Client: The target is a J domain-containing protein: MNYYDILGVDENADSESIKKAYKKLAKKHHPDLNPENVKSSEEHFKKINEAYHVLIDDKEREKYDQFGSEYIPRKAPQWQATNVWTGTWDYIR

The starting design is an 86-residue minibinder: SNYLLRIEPDPEKGQLNIWAQPNSEYVGKTVRFTLLEVFRSGFKVVLDIYDAEMSSDEPFTIDLKPDYAESPKVKALELFAELLDQ

This is the structural model for those sequences.
């Protein structure tokens, strides 16, 4: 299981290509779009998030490229902890 | 609210303006902002990630594009901030 394969991008992909691939896969595996397989979608999304978190960070990507299957991420993404701002739909028109 | 950041939306421009608070450790540091779509199911999707050098004088500005909350199943946008270890 390769992080580039998980995102469906080339090993030379730039950060913009990685972001685009992530957004596409996140929508594809969205629980609301796959109501019959919510648990499977959440598990697949966790793998997509791990790959994205590593590949979008230049330092972690360099380590991953060096160590491959032996790479161990230092941290889970911390954006699940506490937000600093929330906006509602009416706010954003 | 956040004691480290001042965050002010500008609805007319569709922008989010972000300053480091003047006394915060964030001044002059790089902060990673993650913009998220939050769905009514609780599922979150990353819309974009920004690395910004924070200032108390000049804001970092995020454009809130109309398609960021296209689905009627989205209940909110959220911004998360992480100080990068430089």
């Amino acid at each position: 299981m390769n992080y580039y394969d998980i995102l469906g991008v080339d090993e030379n992909a730039d950060s913009e290509s990685i972001k685009k691939a992530y957004k596409k896969l996140a929508k594809k595996h969205h629980p609301d779009l796959n109501p019959e397989n919510v648990k499977s979608s959440e598990e697949h999304f966790k793998k997509i998030n791990e790959a994205y978190h590593v590949l979008i960070d230049d330092k972690e990507r360099e380590k991953y490229d060096q160590f491959g299957s032996e790479y161990i991420p230092r941290k889970a993404p911390q954006w699940q902890a506490t937000n600093v701002w929330t906006g509602t739909w009416d706010y954003i028109r | 609210s956040n004691y480290l950041l001042r965050i002010e939306p500008d609805p007319e421009k569709g922008q989010l303006n972000i300053w480091a608070q003047p006394n915060s450790e964030y001044v002059g540091k790089t902060v990673r902002f993650t913009l998220l779509e939050v769905f009514r199911s609780g599922f979150k999707v990353v819309l974009d990630i920004y690395d910004a050098e924070m200032s108390s004088d000049e804001p970092f500005t995020i454009d809130l594009k109309p398609d960021y909350a296209e689905s009627p199943k989205v209940k909110a946008l959220e911004l998360f901030a992480e100080l990068l270890d430089q």

How does it sit on the target?

Consultant: Every structure here, and every gain, loss or tie, is computed rather than measured. The binder's sixth strand pairs backbone to backbone with target Val84, Trp85 and Gly87, while binder Leu5, Ile7 and Leu16 add hydrophobic packing against that target strand. The binder's fourth strand lies against the target's helices, where binder Asp48 forms a salt bridge with target Lys19.

Client: Binder Phe80, in the sixth strand, rests against target Gln78, Trp79, Ala81 and Thr82. True or false: compared with the start, p.Phe80Leu changes binding very little.

Consultant: False; predicted binding deteriorates. The mutant has no reliable placement. Leucine is still hydrophobic, but probably cannot cover this surface as a flat ring does. The start remains the incumbent, our best design so far and the basis for the next mutation.

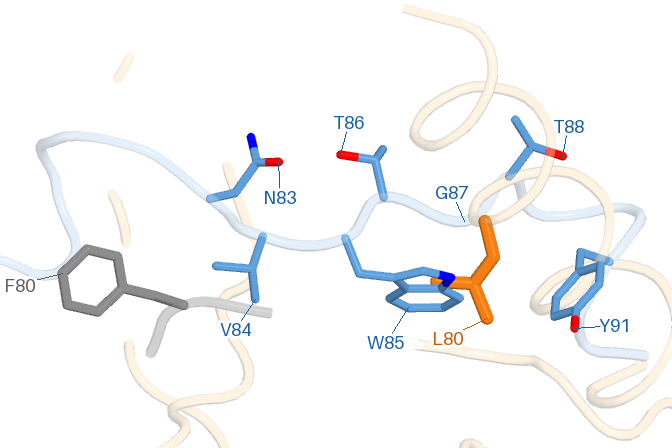
Mutation p.Phe80Leu is overlaid on the earlier pose, with the old side chain gray, the new one orange and target residues, including Asn83, Val84 and Trp85, blue. Each close-up shows one of several predicted models, with close polar atoms joined by dashes; the discussion ignores those that don't recur across predictions.

Client: Binder Phe43, in the fourth strand, touches target Pro31 and Phe45. Is binding better after p.Phe43Tyr, or not?

Consultant: Not better; it is predicted to be about the same. Tyrosine keeps those contacts, adds target His30 and hydrogen-bonds to target Glu42. The extra contacts bring no clear benefit here, so the incumbent stays.

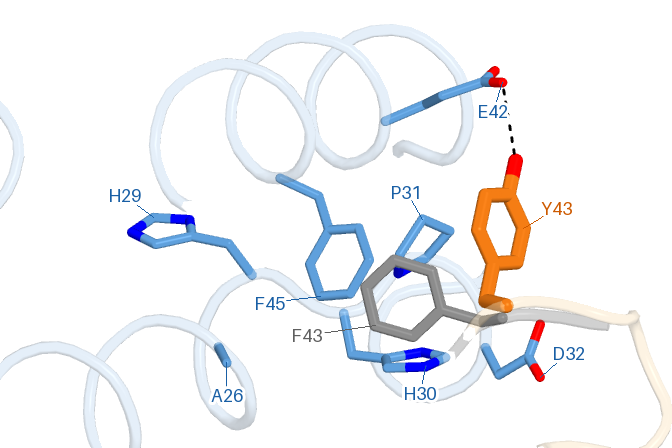
Mutation p.Phe43Tyr is shown with target His30, Pro31, Glu42 and Phe45.

Client: On the same strand, binder Val45 leans on target Ala26. How would you characterise the impact of p.Val45Asp on the bound state?

Consultant: The modelled bound state is destabilised, and no dependable pose emerges. Pressing a charge against a nonpolar patch likely strips away its water without compensation, and aspartate also suits strands poorly. Valine stays.

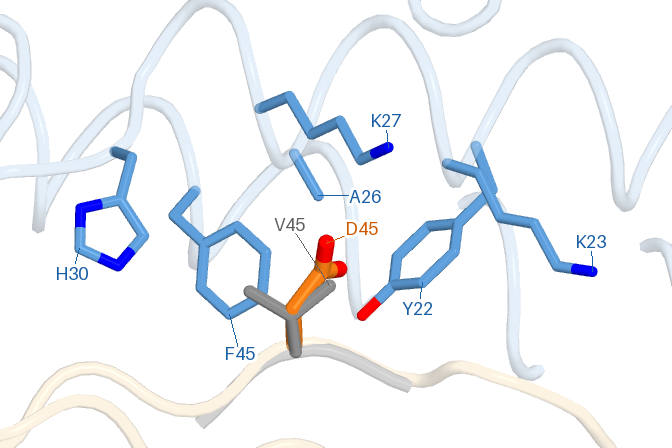
Mutation p.Val45Asp is overlaid on the earlier pose beside target Tyr22, Ala26 and Phe45.

Client: Binder Asn2, in a loop, only grazes target Val84. True or false: p.Asn2Thr changes binding very little.

Consultant: True, as predicted. Threonine makes no lasting target contact, so this position probably has little at stake. The mutation is not kept.

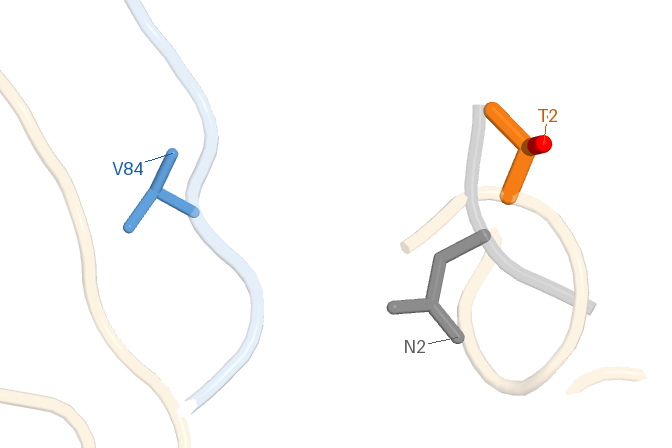
Mutation p.Asn2Thr appears with target Val84.

Client: Binder Phe39, in the third strand, contacts target His30. Does p.Phe39Trp make binding better, or not?

Consultant: Better, yes, in the prediction. Tryptophan retains target His30 and also reaches Asp32 and Leu33. Its larger ring system plausibly covers more of this patch. This mutant becomes the incumbent.

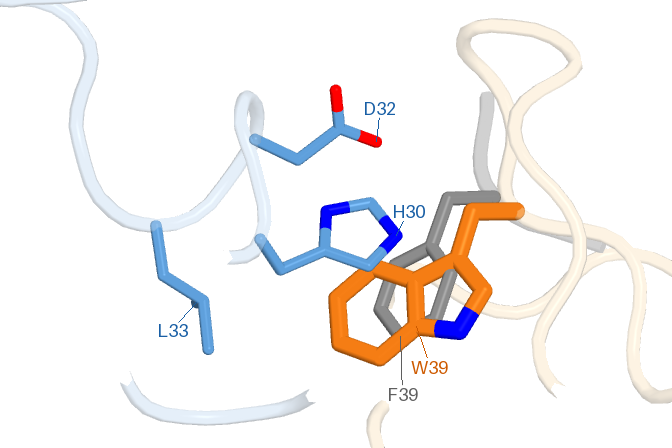
Mutation p.Phe39Trp is drawn with target His30, Asp32 and Leu33.

Client: From a loop, binder Lys73 hydrogen-bonds to the backbone of target Asp32. How does p.Lys73Glu affect the bound state?

Consultant: Its computed stability is essentially unaltered, although glutamate has no steady partner on the target. The lysine's bond may be worth little because water can replace it. The incumbent stands.

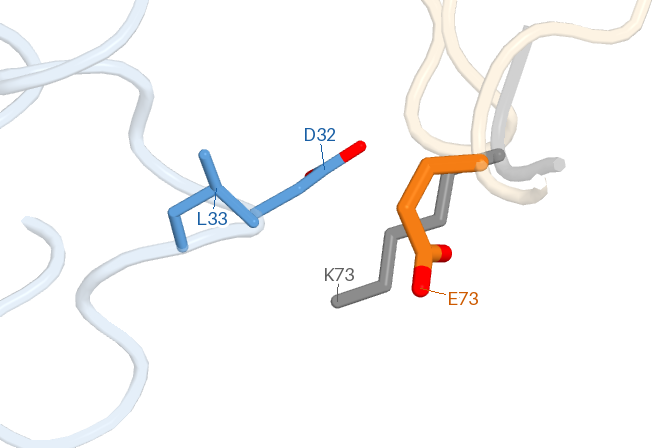
Mutation p.Lys73Glu is shown with target Asp32 and Leu33.

Client: Binder Arg32, in the third strand, forms a salt bridge with target Asp57. True or false: p.Arg32Ala makes little difference to binding.

Consultant: False; binding is predicted to weaken. Short, uncharged alanine loses touch with the target, which suggests that the charge pair contributes. Arginine stays.

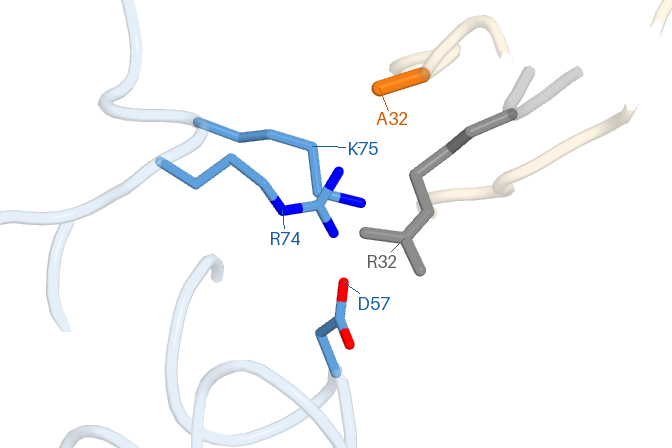
Mutation p.Arg32Ala appears with target Asp57, Arg74 and Lys75.

Client: In the incumbent, binder Phe43 nestles against target His30, Pro31, Glu42 and Phe45. Is binding better after p.Phe43Gln, or not?

Consultant: No, predicted binding is far worse, and the mutant cannot be placed with confidence. A flexible, polar amide is presumably a poor substitute for an aromatic ring among the target's own rings. The mutation is dropped.

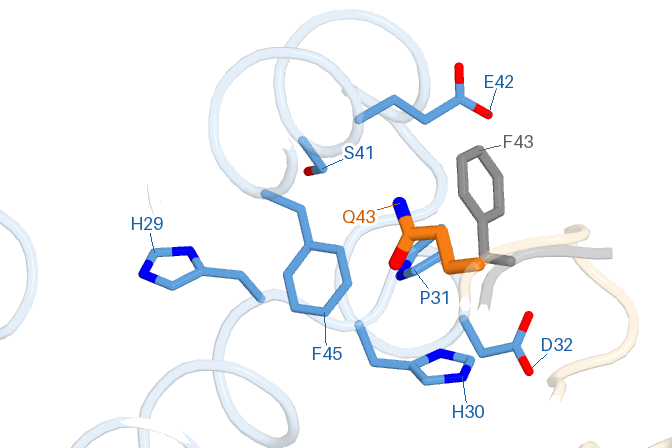
Mutation p.Phe43Gln is drawn with target His30, Pro31, Glu42 and Phe45.

Client: Binder Val46, in the fourth strand, touches target Tyr22, Tyr52 and Trp79, with a backbone hydrogen bond to that Tyr22. What does p.Val46Thr do to the bound state?

Consultant: The modelled bound state is stabilised, giving a new incumbent. Threonine keeps the interactions with both tyrosines, leaves target Trp79 and hydrogen-bonds to target His53. It likely suits this site by offering a hydroxyl within valine's branched shape.

Changes elsewhere may matter too. Binder Ala81 gains a backbone hydrogen bond with target Thr82, while binder Thr34 and Leu36 lose target Trp79. Binder Glu78 loses its bond to target Asn83, and binder Arg32 now lies near the like-charged target Arg74.

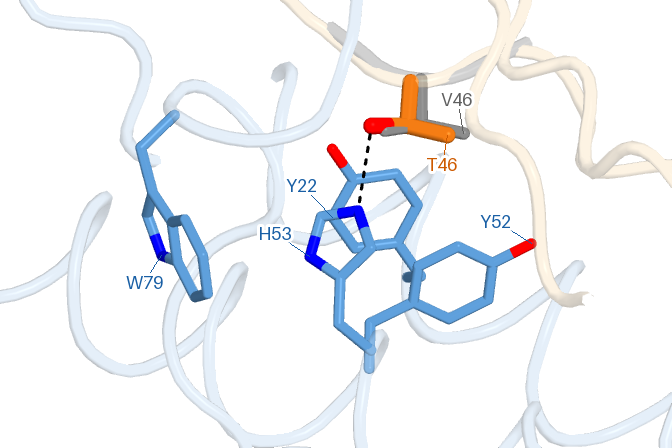
Mutation p.Val46Thr is shown with target Tyr22, Tyr52, His53 and Trp79.

Client: So binder Arg32 pairs with target Asp57 while close to target Arg74. True or false: p.Arg32Lys changes binding very little.

Consultant: True, by the prediction. Lysine preserves the salt bridge, and escaping the nearby like charge brings no evident gain. Given the alanine result, positive charge with enough reach seems to be what counts. The incumbent keeps arginine.

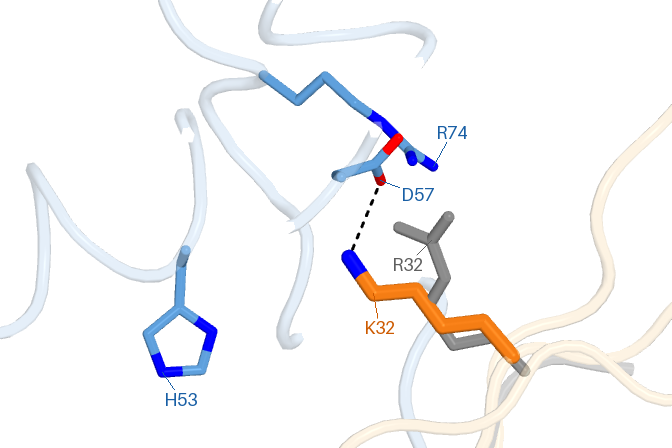
Mutation p.Arg32Lys appears with target His53, Asp57 and Arg74.

Client: Binder Thr46 sits against target Tyr22 and Tyr52 and bonds to target His53. Is binding better with p.Thr46Ser, or not?

Consultant: No, it is expected to be worse. Serine retains both tyrosine contacts and the backbone bond, but loses the bond to target His53. Threonine's methyl group probably fills space and helps aim the hydroxyl, so threonine stays.

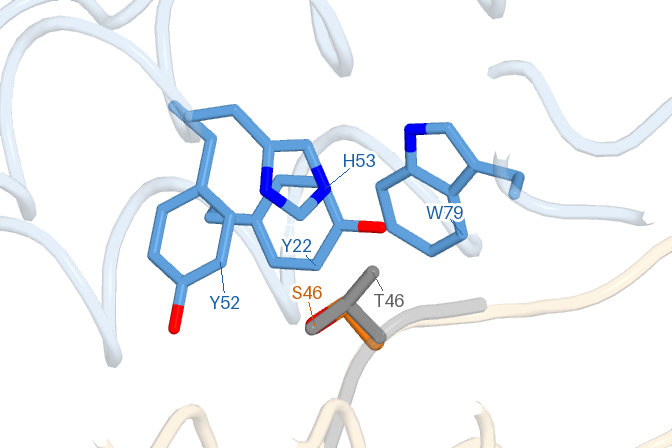
Mutation p.Thr46Ser is drawn with target Tyr22, Tyr52 and His53.

Client: Binder Trp39 covers target His30, Asp32 and Leu33. How would you characterise the bound state after p.Trp39Leu?

Consultant: Destabilised, in the prediction. Leucine makes no persistent target contact, the pose shifts, and binder Ser41 loses a hydrogen bond to target Asp32. Leucine seems too small to span the gap, and tryptophan is retained.

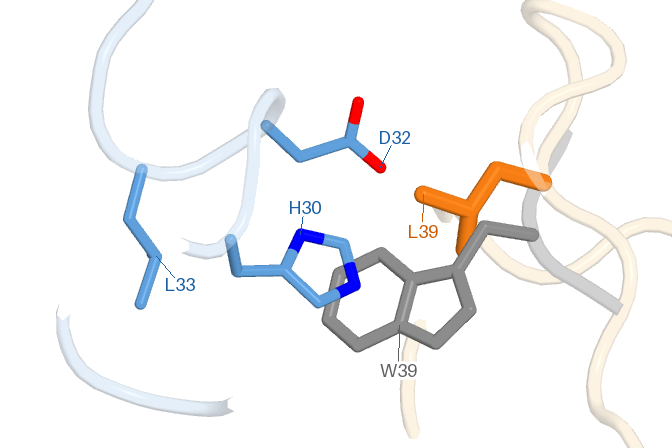
Mutation p.Trp39Leu is shown with target His30, Asp32 and Leu33.

Client: Binder Pro11, in a loop, just brushes target Tyr91. True or false: p.Pro11Leu leaves binding much as it is.

Consultant: True; computed binding hardly moves. Leucine does settle against target Tyr91, but perhaps losing proline's rigidity offsets that contact. The mutation is not carried forward.

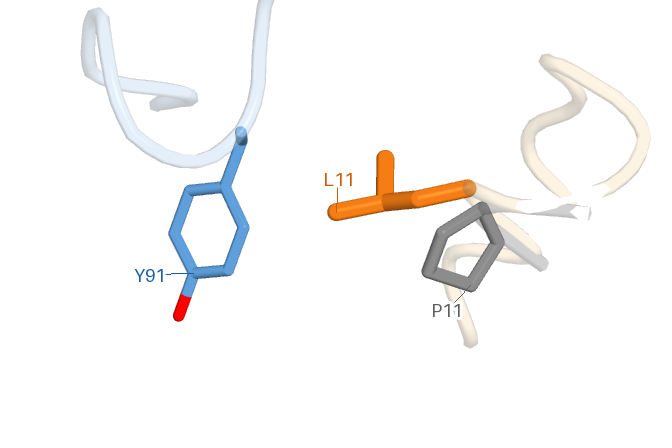
Mutation p.Pro11Leu appears with target Tyr91.

Client: Binder Ala81, in the sixth strand, touches target Val84 and pairs with the backbone of target Thr82. Is binding better after p.Ala81Gly, or not?

Consultant: No, it is predicted to be much worse, with no trustworthy pose. Glycine can make the same backbone bonds, but it lacks the methyl group and is more flexible, which probably loosens both packing and strand pairing. Alanine stays.

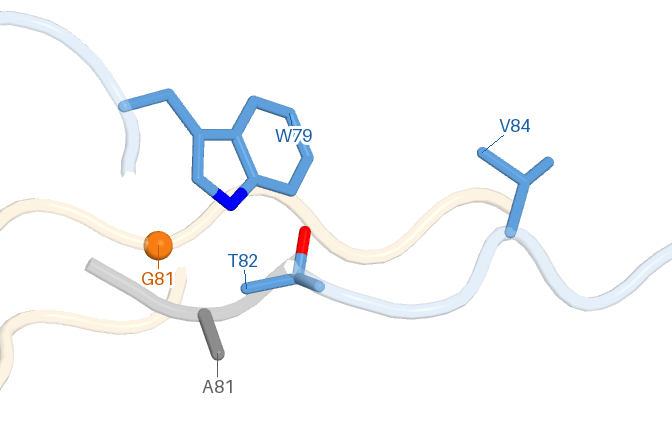
Mutation p.Ala81Gly is drawn with target Trp79, Thr82 and Val84.

Client: Binder Phe43 still contacts target His30, Pro31, Glu42 and Phe45. What is the impact of p.Phe43Tyr on the present incumbent's bound state?

Consultant: The computed bound state is stabilised, and this mutant takes over. Tyrosine keeps the packing and hydrogen-bonds to target Glu42, while binder Ala69 regains contact with target Trp89. The same hydrogen bond gives no clear gain in the starting design, so it is not a full explanation. Binder Trp39 and Thr46 may seat the ring differently, but neither is tested separately with the tyrosine.

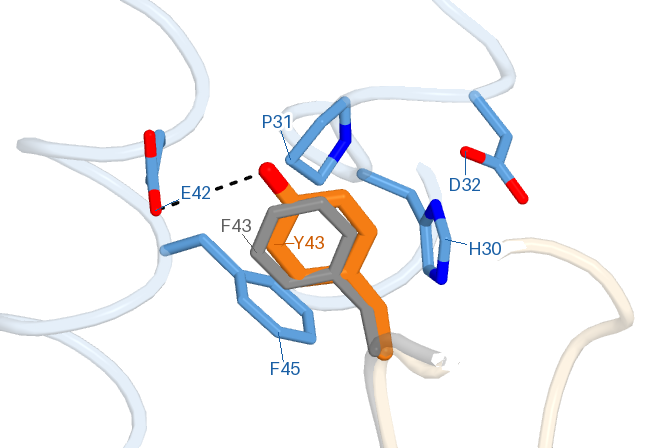
Mutation p.Phe43Tyr appears with target His30, Pro31, Asp32, Glu42 and Phe45.

Client: Binder Glu82, in the sixth strand, has a salt bridge with target Arg74 and touches target Ala76 and Ala81. True or false: p.Glu82Phe changes binding very little.

Consultant: False; predicted binding improves, and the mutation is kept. Phenylalanine lies against target Pro77, Gln80 and Ala81. Aromatic rings pack well against proline, and that probably outweighs the lost salt bridge.

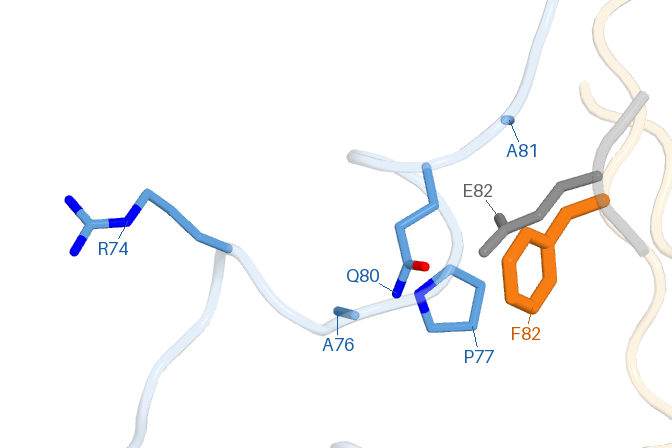
Mutation p.Glu82Phe is shown with target Arg74, Pro77, Gln80 and Ala81.

Client: Which design is best overall?

Consultant: The one carrying p.Phe39Trp + p.Phe43Tyr + p.Val46Thr + p.Glu82Phe. It is predicted to bind far better than the start, with a confidently modelled interface. Its sequence is: SNYLLRIEPDPEKGQLNIWAQPNSEYVGKTVRFTLLEVWRSGYKVTLDIYDAEMSSDEPFTIDLKPDYAESPKVKALELFAFLLDQ

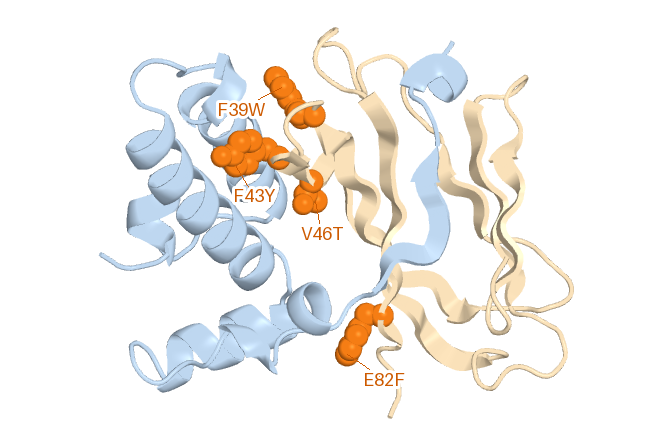
The whole final complex is shown with the target pale blue, the binder pale orange and the side chains that differ from the start as orange spheres.

Client: What does this target want from a binder?

Consultant: Around target His30, the predictions favor large aromatics: tryptophan at binder position 39 and a ring at 43, where tyrosine pulls ahead once binder Trp39 and Thr46 are present. Along the target's helices, they favor nonpolar valine at binder position 45, threonine at 46 to reach target His53, and arginine or lysine at binder position 32 opposite target Asp57. On the binder's pairing strand, they favor phenylalanine at 80 and 82, with alanine between them.

They argue against shrinking the binder's rings at 39 and 80 to leucine, and against aspartate at 45, serine at 46 or alanine at 32. Above all, they disfavor glutamine at 43 and glycine at 81. The mutations at binder loop positions 2, 11 and 73 matter little, so the predicted gains lie in strand side chains that fit the shape and chemistry of the surface opposite.